The target was a DUF7660 domain-containing protein from Bacillales.

Target sequence: MELYGRVENIKSREDLIKFINYFRKDLQSNGAEWKNVTLADYLEAMEAWVTDMDGYYVNNNEIPPKQPSWKIIADILIASSMYE

Starting nanobody, numbered sequentially along the chain: QVQLVESGGALVQPGGSLRLSCAASGFTVSSATMRWYRQAPGKEREWVAGISAKSGSPSYEDSVKGRFTISRDDARNTVYLQMNSLKPEDTAVYYCAKQEDPKGEGFKLYWGQGTQVTVSS

Predicted structure:
Amino acid sequence: MELYGRVENIKSREDLIKFINYFRKDLQSNGAEWKNVTLADYLEAMEAWVTDMDGYYVNNNEIPPKQPSWKIIADILIASSMYE
Amino acid sequence: QVQLVESGGALVQPGGSLRLSCAASGFTVSSATMRWYRQAPGKEREWVAGISAKSGSPSYEDSVKGRFTISRDDARNTVYLQMNSLKPEDTAVYYCAKQEDPKGEGFKLYWGQGTQVTVSS
């Protein structure tokens, strides 16, 4: 699944729902590639990434978000699978 | 140094076909997920298609599925986008992109300069 490309097109709640479906399927078919597969590890990674997330946006020449959005929720979800 | 150079953009009639090329240097295209994006005038850039590292599994945005095909030639270090059944809505500058590690630190997108595709009668 090309999750990172799909995340960039998220604009609506409906887009987030579709993304979550693809994300679940990626765990089933490609879970060996995930760094964080237990709920505990996933939530720990989520906390760490949300703490550090401004760097992600700055590194991509974007303004760090001041308000949540459907896309930012997906950014958090996908980053939590890999963040260490 | 990573460089991406797109080519093959042209003016075509609706229903026509084009093949875009993305010549890469500074890395091996099979080592990274490679993507095509497009940006129409006055619109936000959108993801169009991707091809996964190593296995080469393709994926597509819904509106191009069945019409566009992404592929990779490892010997030429080049990624292609075959675009068939082109519509006026496909008019855009098309960009090739490589994404580094998706972790927060060190994450970086590498972009080409783009190639213009215009679908008009």

All structures, and all gains, losses and neutral effects on binding, were computational estimates rather than measurements.

With p.Lys103Leu, in CDR3 of the binder, predicted binding came out weaker than for the starting design. The mutation replaced a positively charged side chain with a hydrophobic one. Neither version could be placed reliably on the target, so no contact explained the loss, and Lys103 was retained.

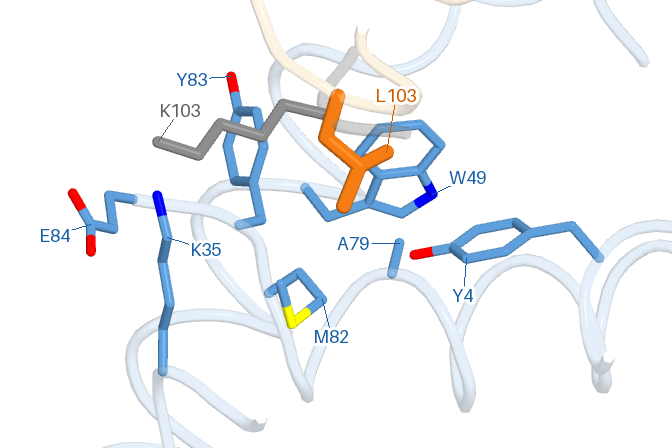
The p.Lys103Leu site, with the old side chain in gray, the new one in orange and target residues, including Tyr4, Trp49 and Met82, in blue. Only one of the repeated predictions is pictured each time, with dashes for its possible hydrogen bonds; the description keeps to bonds found in a majority of the models.

Variant p.Arg35Ile, in CDR1, was predicted to lower affinity relative to the starting design. This step also exchanged a long, basic side chain for an aliphatic one. The binding geometry remained uncertain, leaving the cause unresolved, and the mutation was dropped.

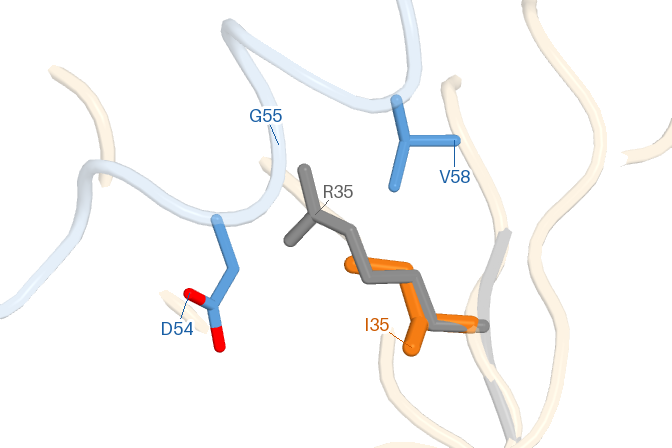
The p.Arg35Ile site with target Asp54, Gly55 and Val58, the old binder superimposed on the new pose.

Introduced together into the starting design, p.Arg35Phe in CDR1 and p.Gly104Trp in CDR3 produced a loss in computed binding. The added aromatic rings did not give the nanobody a well-defined position on the target, and their effects could not be separated. Neither was kept.

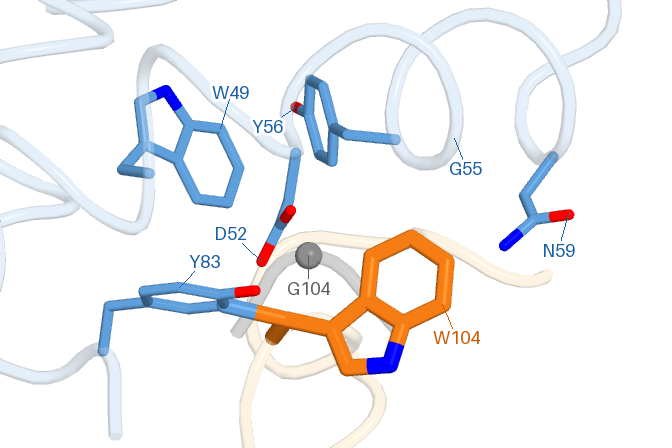
The p.Gly104Trp site with target residues including Trp49, Tyr56 and Tyr83.

The combination of p.Ser59Gly, p.Glu105Ile and p.Leu109Lys was predicted to leave the binder better able to bind the target, and it became the best design so far. A defined binding mode emerged. In CDR3, Ile105 lay against target Tyr4, Trp49 and Met82, a hydrophobic surface that plausibly suited isoleucine better than glutamate, and Lys109 formed a salt bridge with target Glu8 that leucine could not have made. Gly59, in CDR2, only grazed target Glu2. The gain could not be assigned to any one mutation.

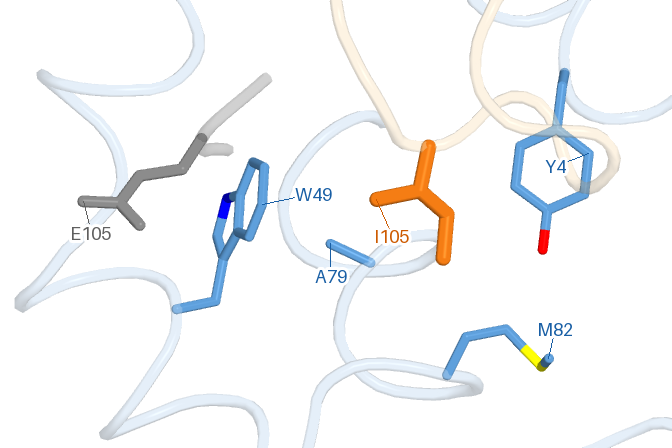
The p.Glu105Ile site with target Tyr4, Trp49, Ala79 and Met82, the old binder superimposed on the new pose.

If p.Gly106Ile and p.Phe107Gly were adopted in CDR3, the target was expected to be held more tightly, and both were carried forward. Gly106 had only brushed target Tyr56, whereas Ile106 packed against target Trp49, Ala79 and Tyr83. Gly107 gave up the phenylalanine's packing with target Tyr56, Tyr57 and Asn60, along with a backbone hydrogen bond to Asn60. Elsewhere, binder Ile105 reached target Ile78, and binder Lys109 gained a backbone hydrogen bond to Asn60. Moving the hydrophobic bulk along the loop apparently improved its fit, although neither mutation was tested alone.

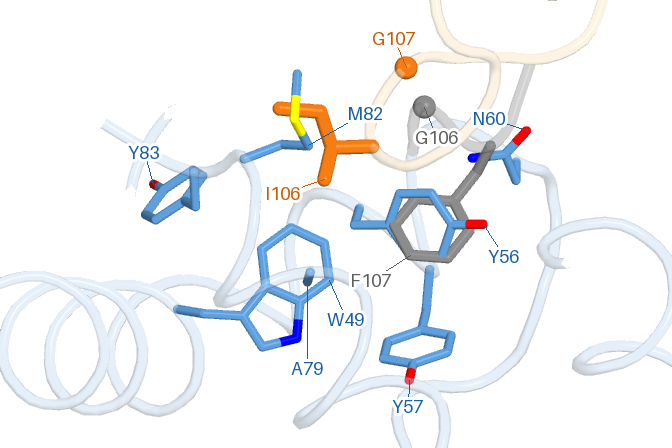
The p.Gly106Ile and p.Phe107Gly sites with target residues including Trp49, Tyr56, Asn60 and Tyr83.

A variant carrying p.Ile105Asp and p.Lys108His in CDR3 was set against the best design so far, and its modelled binding was inferior. Asp105 touched target Tyr4 but lacked the isoleucine's contacts with Ile78 and Met82, and binder Ile106 lost target Tyr83. Position 108 stayed at the margin, near target Asn59. A carboxylate beside nonpolar residues was a likely cost, though His108 may have contributed, and the pair was discarded.

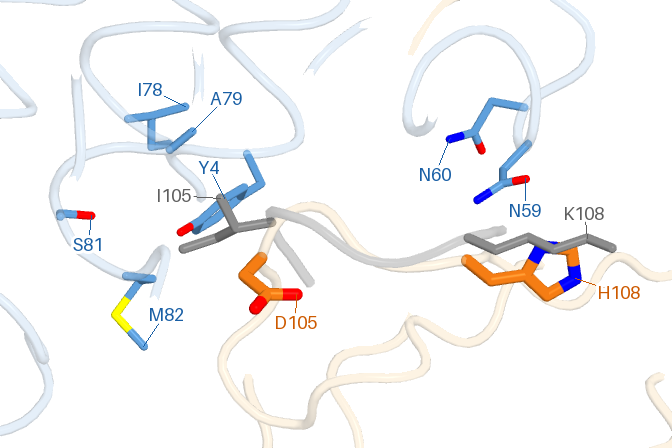
The p.Ile105Asp and p.Lys108His sites with target residues including Tyr4, Asn59, Ile78 and Met82.

With p.Gly50Phe, in CDR2, predicted binding came out far weaker than for the best design so far. Gly50 had made only glancing contact with target Glu2, yet with phenylalanine there the complex could no longer be modelled reliably. The position probably had no room for a large ring, and glycine was retained.

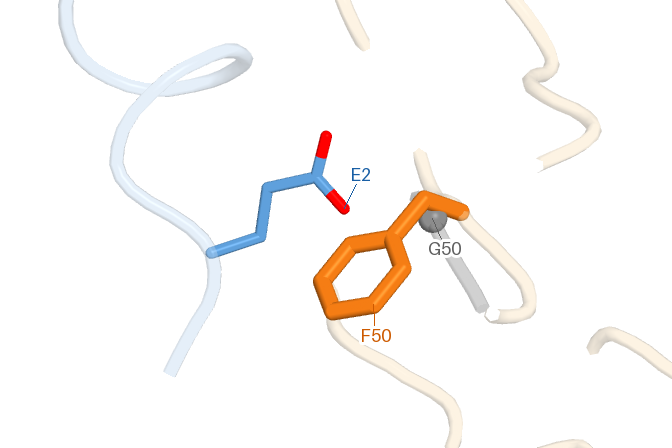
The p.Gly50Phe site with target Glu2.

Variant p.Gln99His, in CDR3, was predicted to enhance affinity and became the best design so far. Gln99 had made no persistent contact with the target, whereas His99 rested against target Tyr4. The flat imidazole ring may have offered the tyrosine a better packing partner than a flexible amide did.

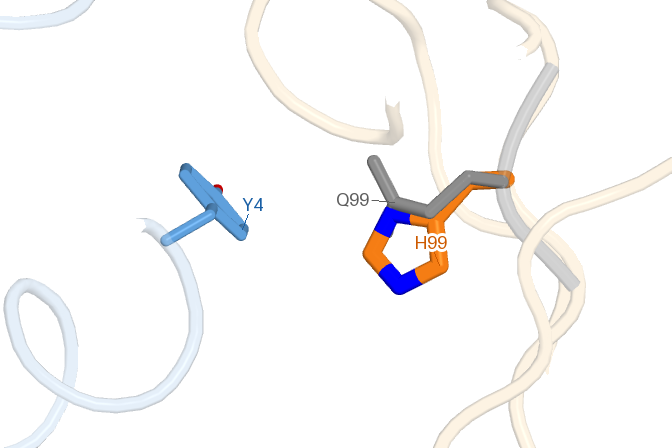
The p.Gln99His site with target Tyr4.

Introduced into the best design so far, p.Gly59Val, p.Lys103Ser and p.Ile105Ser produced a large loss in computed binding and were rejected. Val59 packed against target Glu2, but Ser103 lost the lysine's salt bridge to target Glu33 and its packing with Met82, while Ser105 exchanged target Tyr4 and Ile78 for Tyr83. The binder shifted, gaining some contacts but breaking others, including the salt bridge from its Asp62 to target Arg6. The short serines probably anchored CDR3 poorly, although the mutations were not separated.

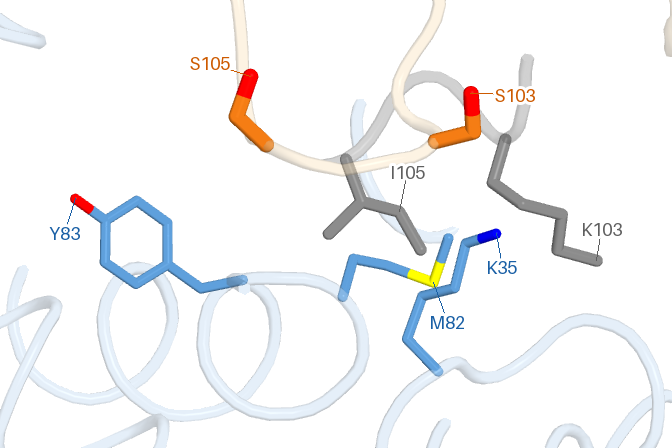
The p.Ile105Ser and p.Lys103Ser sites with target Lys35, Met82 and Tyr83, the old binder superimposed on the new pose.

The p.Ile105Phe variant was predicted to leave the binder less able to bind the target and was not kept. Phe105 contacted target Met82 in place of Tyr4 and Ile78. Binder Ile106 lost its own contact with Met82, although Gly107 gained a backbone hydrogen bond to target Asn60. Hydrophobicity alone therefore seemed insufficient at position 105, where a compact, branched side chain appeared to fit better than a ring.

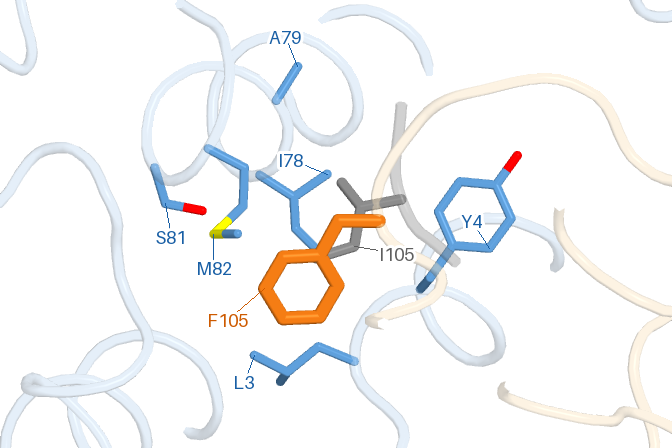
The p.Ile105Phe site with target residues including Tyr4, Ile78 and Met82.

If p.Thr33Ile in CDR1 and p.Asp101Gly in CDR3 were adopted, the target was expected to be held about as tightly as before, so the best design so far was unchanged. Ile33 packed against target Glu2, which threonine had only skimmed, and position 101 had no lasting contact in either form. Binder Arg35, Pro102 and Lys103 gained contacts, while Tyr37, Trp47 and His99 lost some, consistent with a roughly even exchange.

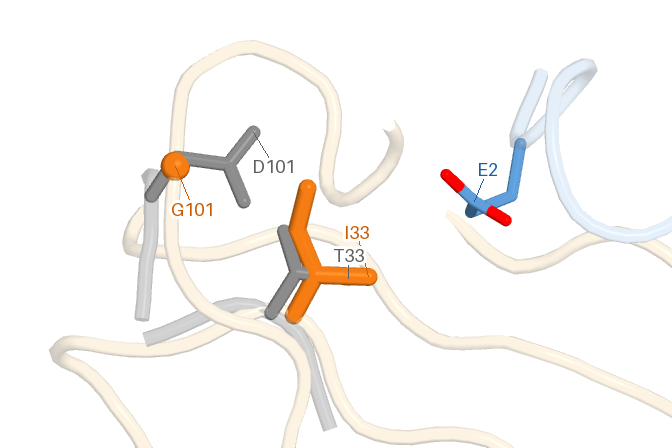
The p.Thr33Ile and p.Asp101Gly sites with target Glu2.

When p.Asp101Gly alone was set against the best design so far, its modelled binding was superior, and it was carried forward. Neither residue at 101 engaged the target steadily, so the effect was probably indirect, through a more flexible loop or the removal of a negative charge. Binder Thr33, Arg35 and Ser57 gained packing with target Glu2, Gly5 and Met1, respectively. Binder Tyr37 lost its hydrogen bond to target Glu8, and Trp47 and His99 lost packing with target Glu2 and Tyr4. Comparison with the preceding step suggested that Ile33 had offset the benefit.

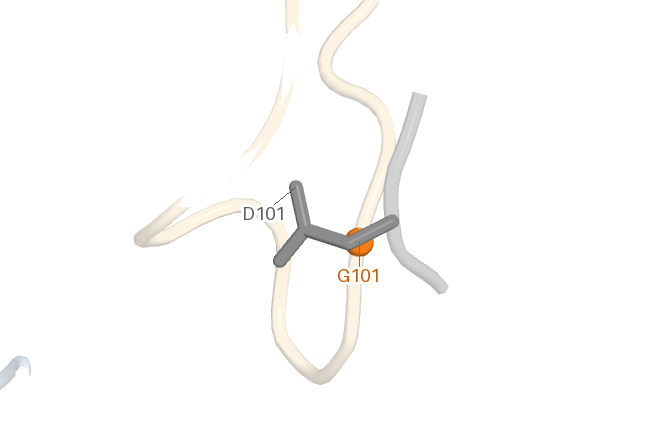
The p.Asp101Gly site, with no target residue near enough to be drawn.

With p.Lys103Ser, p.Ile105His and p.Gly107Phe, predicted binding came out far weaker than for the best design so far, and none was kept. Lys103 had formed salt bridges with target Asp26 and Glu33 and lain against Tyr4 and Met82, whereas Ser103 made no stable contact. His105 kept target Met82 but lost Tyr4 and Ile78. Phe107 preserved the backbone hydrogen bond to target Asn60 and added another to Asn59. Lost charge pairing and nonpolar packing offered a likely explanation, though each mutation's share was unknown.

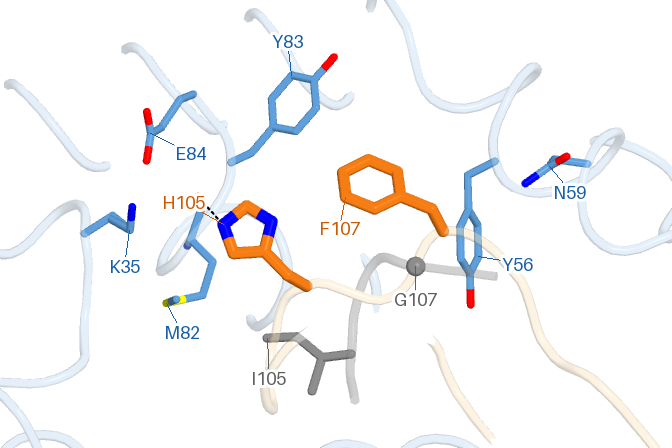
The p.Ile105His and p.Gly107Phe sites with target residues including Tyr56, Asn59 and Met82, the old binder superimposed on the new pose.

The variant combining p.Lys103Tyr and p.Ile105Met was predicted to lower affinity and was set aside. Met105 reached the same target residues as isoleucine. Tyr103 hydrogen-bonded to target Glu33 and still met Met82, but a neutral ring could not reproduce the salt bridges to Asp26 and Glu33. This pointed to the missing charge, without excluding a cost from methionine or from the contacts lost by binder Thr33, Arg35 and Tyr60.

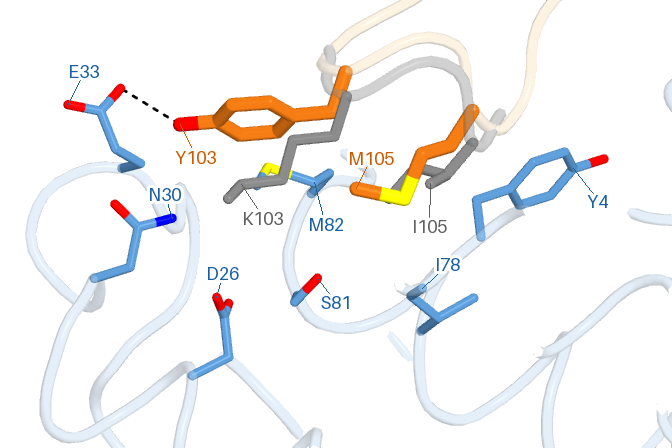
The p.Lys103Tyr and p.Ile105Met sites with target residues including Tyr4, Asp26, Glu33 and Met82.

Introduced into the best design so far, p.Ile106Pro produced a loss in computed binding, and isoleucine was retained. Pro106 kept target Trp49 and Tyr83 but no longer reached Ala79 or Met82. The neighbouring binder Ile105 moved from target Tyr4 and Met82 to Tyr56 and Asp75. Proline's smaller side chain and constrained backbone may have reshaped this part of CDR3.

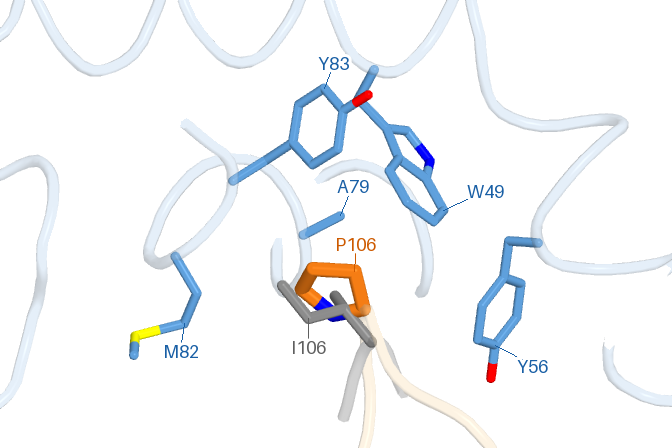
The p.Ile106Pro site with target residues including Trp49, Ala79, Met82 and Tyr83.

The paired reversions p.Gly59Ser and p.Gly101Asp were predicted to leave the binder much less able to bind the target, so both glycines stayed. Direct contacts did not explain this, since position 59 still only grazed target Glu2 and position 101 remained unengaged. However, the packing that binder Thr33, Arg35 and Ser57 had acquired with Gly101 disappeared. The loss was larger than the earlier gain from Gly101, suggesting that Gly59 also mattered.

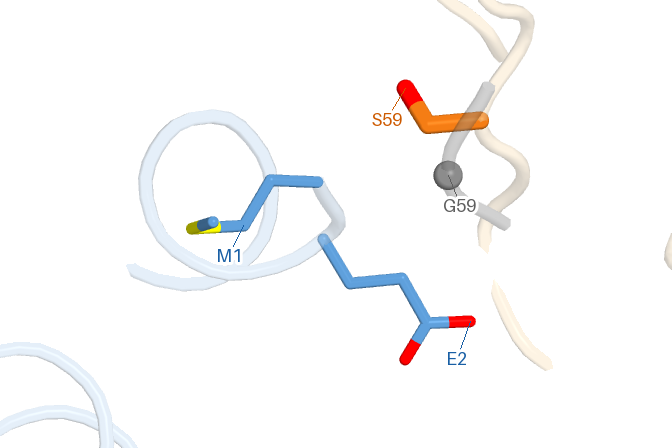
The p.Gly59Ser site with target Met1 and Glu2.

If p.Ser57Arg in CDR2 and p.Gly107Asn in CDR3 were adopted, the target was expected to be held far more weakly, and the pair was rejected. Arg57 lost the serine's packing with target Met1, and Asn107 lost the backbone hydrogen bond to target Asn60. The binder changed position, and its Thr33, Arg35 and Pro102 also lost contacts. Either larger side chain could have driven the displacement.

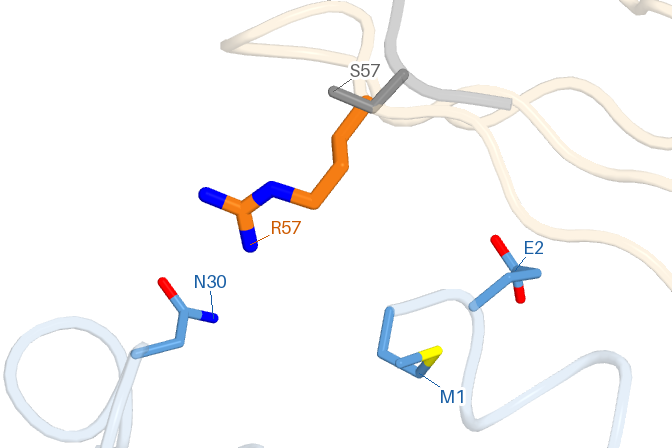
The p.Ser57Arg site with target Met1, Glu2 and Asn30.

The p.Pro58Tyr variant, in CDR2, was set against the best design so far, and its modelled binding was essentially indistinguishable. Both residues made the same main-chain hydrogen bond with the backbone of target Glu2, an interaction that apparently did not require proline's ring. The mutation was not carried forward.

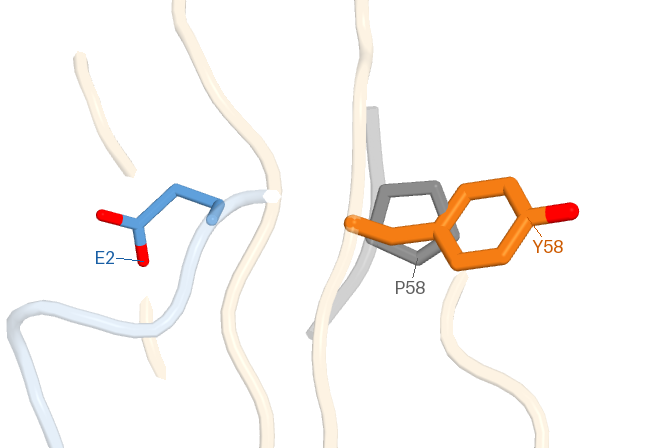
The p.Pro58Tyr site with target Glu2.

With p.Pro58His, predicted binding came out about equal to that of the best design so far, and proline again stayed. His58 made only slight contact with target Met1 and Glu2 and lacked the backbone hydrogen bond, suggesting that this bond contributed little or that its loss was compensated.

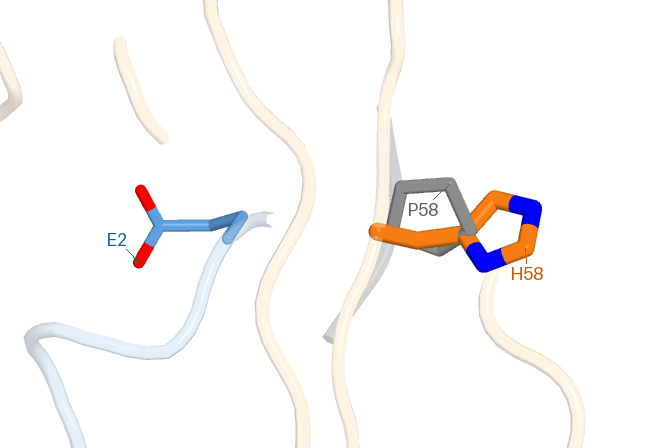
The p.Pro58His site with target Glu2.

The best design overall was the one obtained when p.Asp101Gly was added alone, and it also carried p.Ser59Gly, p.Gln99His, p.Glu105Ile, p.Gly106Ile, p.Phe107Gly and p.Leu109Lys. It was predicted to bind far better than the starting nanobody, through a confidently modelled interface.

Final sequence: QVQLVESGGALVQPGGSLRLSCAASGFTVSSATMRWYRQAPGKEREWVAGISAKSGSPGYEDSVKGRFTISRDDARNTVYLQMNSLKPEDTAVYYCAKHEGPKGIIGKKYWGQGTQVTVSS

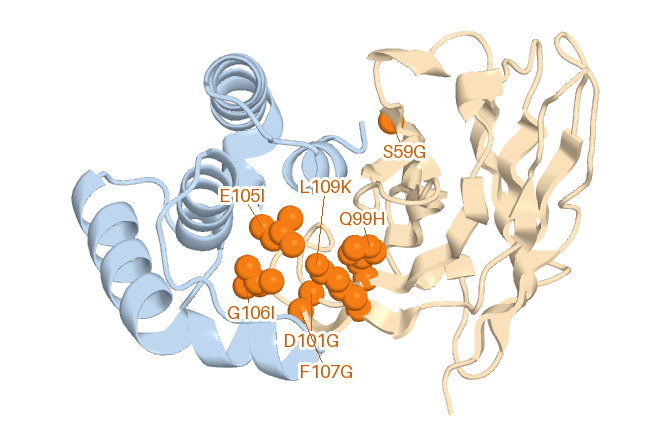
The whole final complex, with the target in pale blue, the binder in pale orange and side chains that differ from the start as orange spheres.

Taken together, the predictions favored a CDR3 with a hydrophobic centre flanked by positive charges. Branched aliphatic side chains suited binder positions 105 and 106, with Ile105 covering target Tyr4, Ile78 and Met82, and Ile106 covering Trp49, Ala79, Met82 and Tyr83. Binder Lys103 paired with target Asp26 and Glu33, and Lys109 with target Glu8 and Glu62, while binder residues 107 to 109 hydrogen-bonded to target Tyr56, Asn59 and Asn60. Histidine was preferred to glutamine at 99, although its contact with the target did not persist.

The rest of the modelled interface lay along the target's N-terminal segment. Binder Arg35 and framework Asp62 formed salt bridges with target Glu2 and Arg6, supported by packing from the small Thr33 and Ser57 and the aromatic Tyr37 and Trp47. The predictions favored glycine at binder positions 50 and 101 and, on the evidence of combined mutations, at 59 and 107, while position 58 tolerated both replacements tried. They disfavored phenylalanine at 50 or 105 and proline at 106, as well as combinations that removed the charge at 103, made 105 polar or enlarged 57 and 107.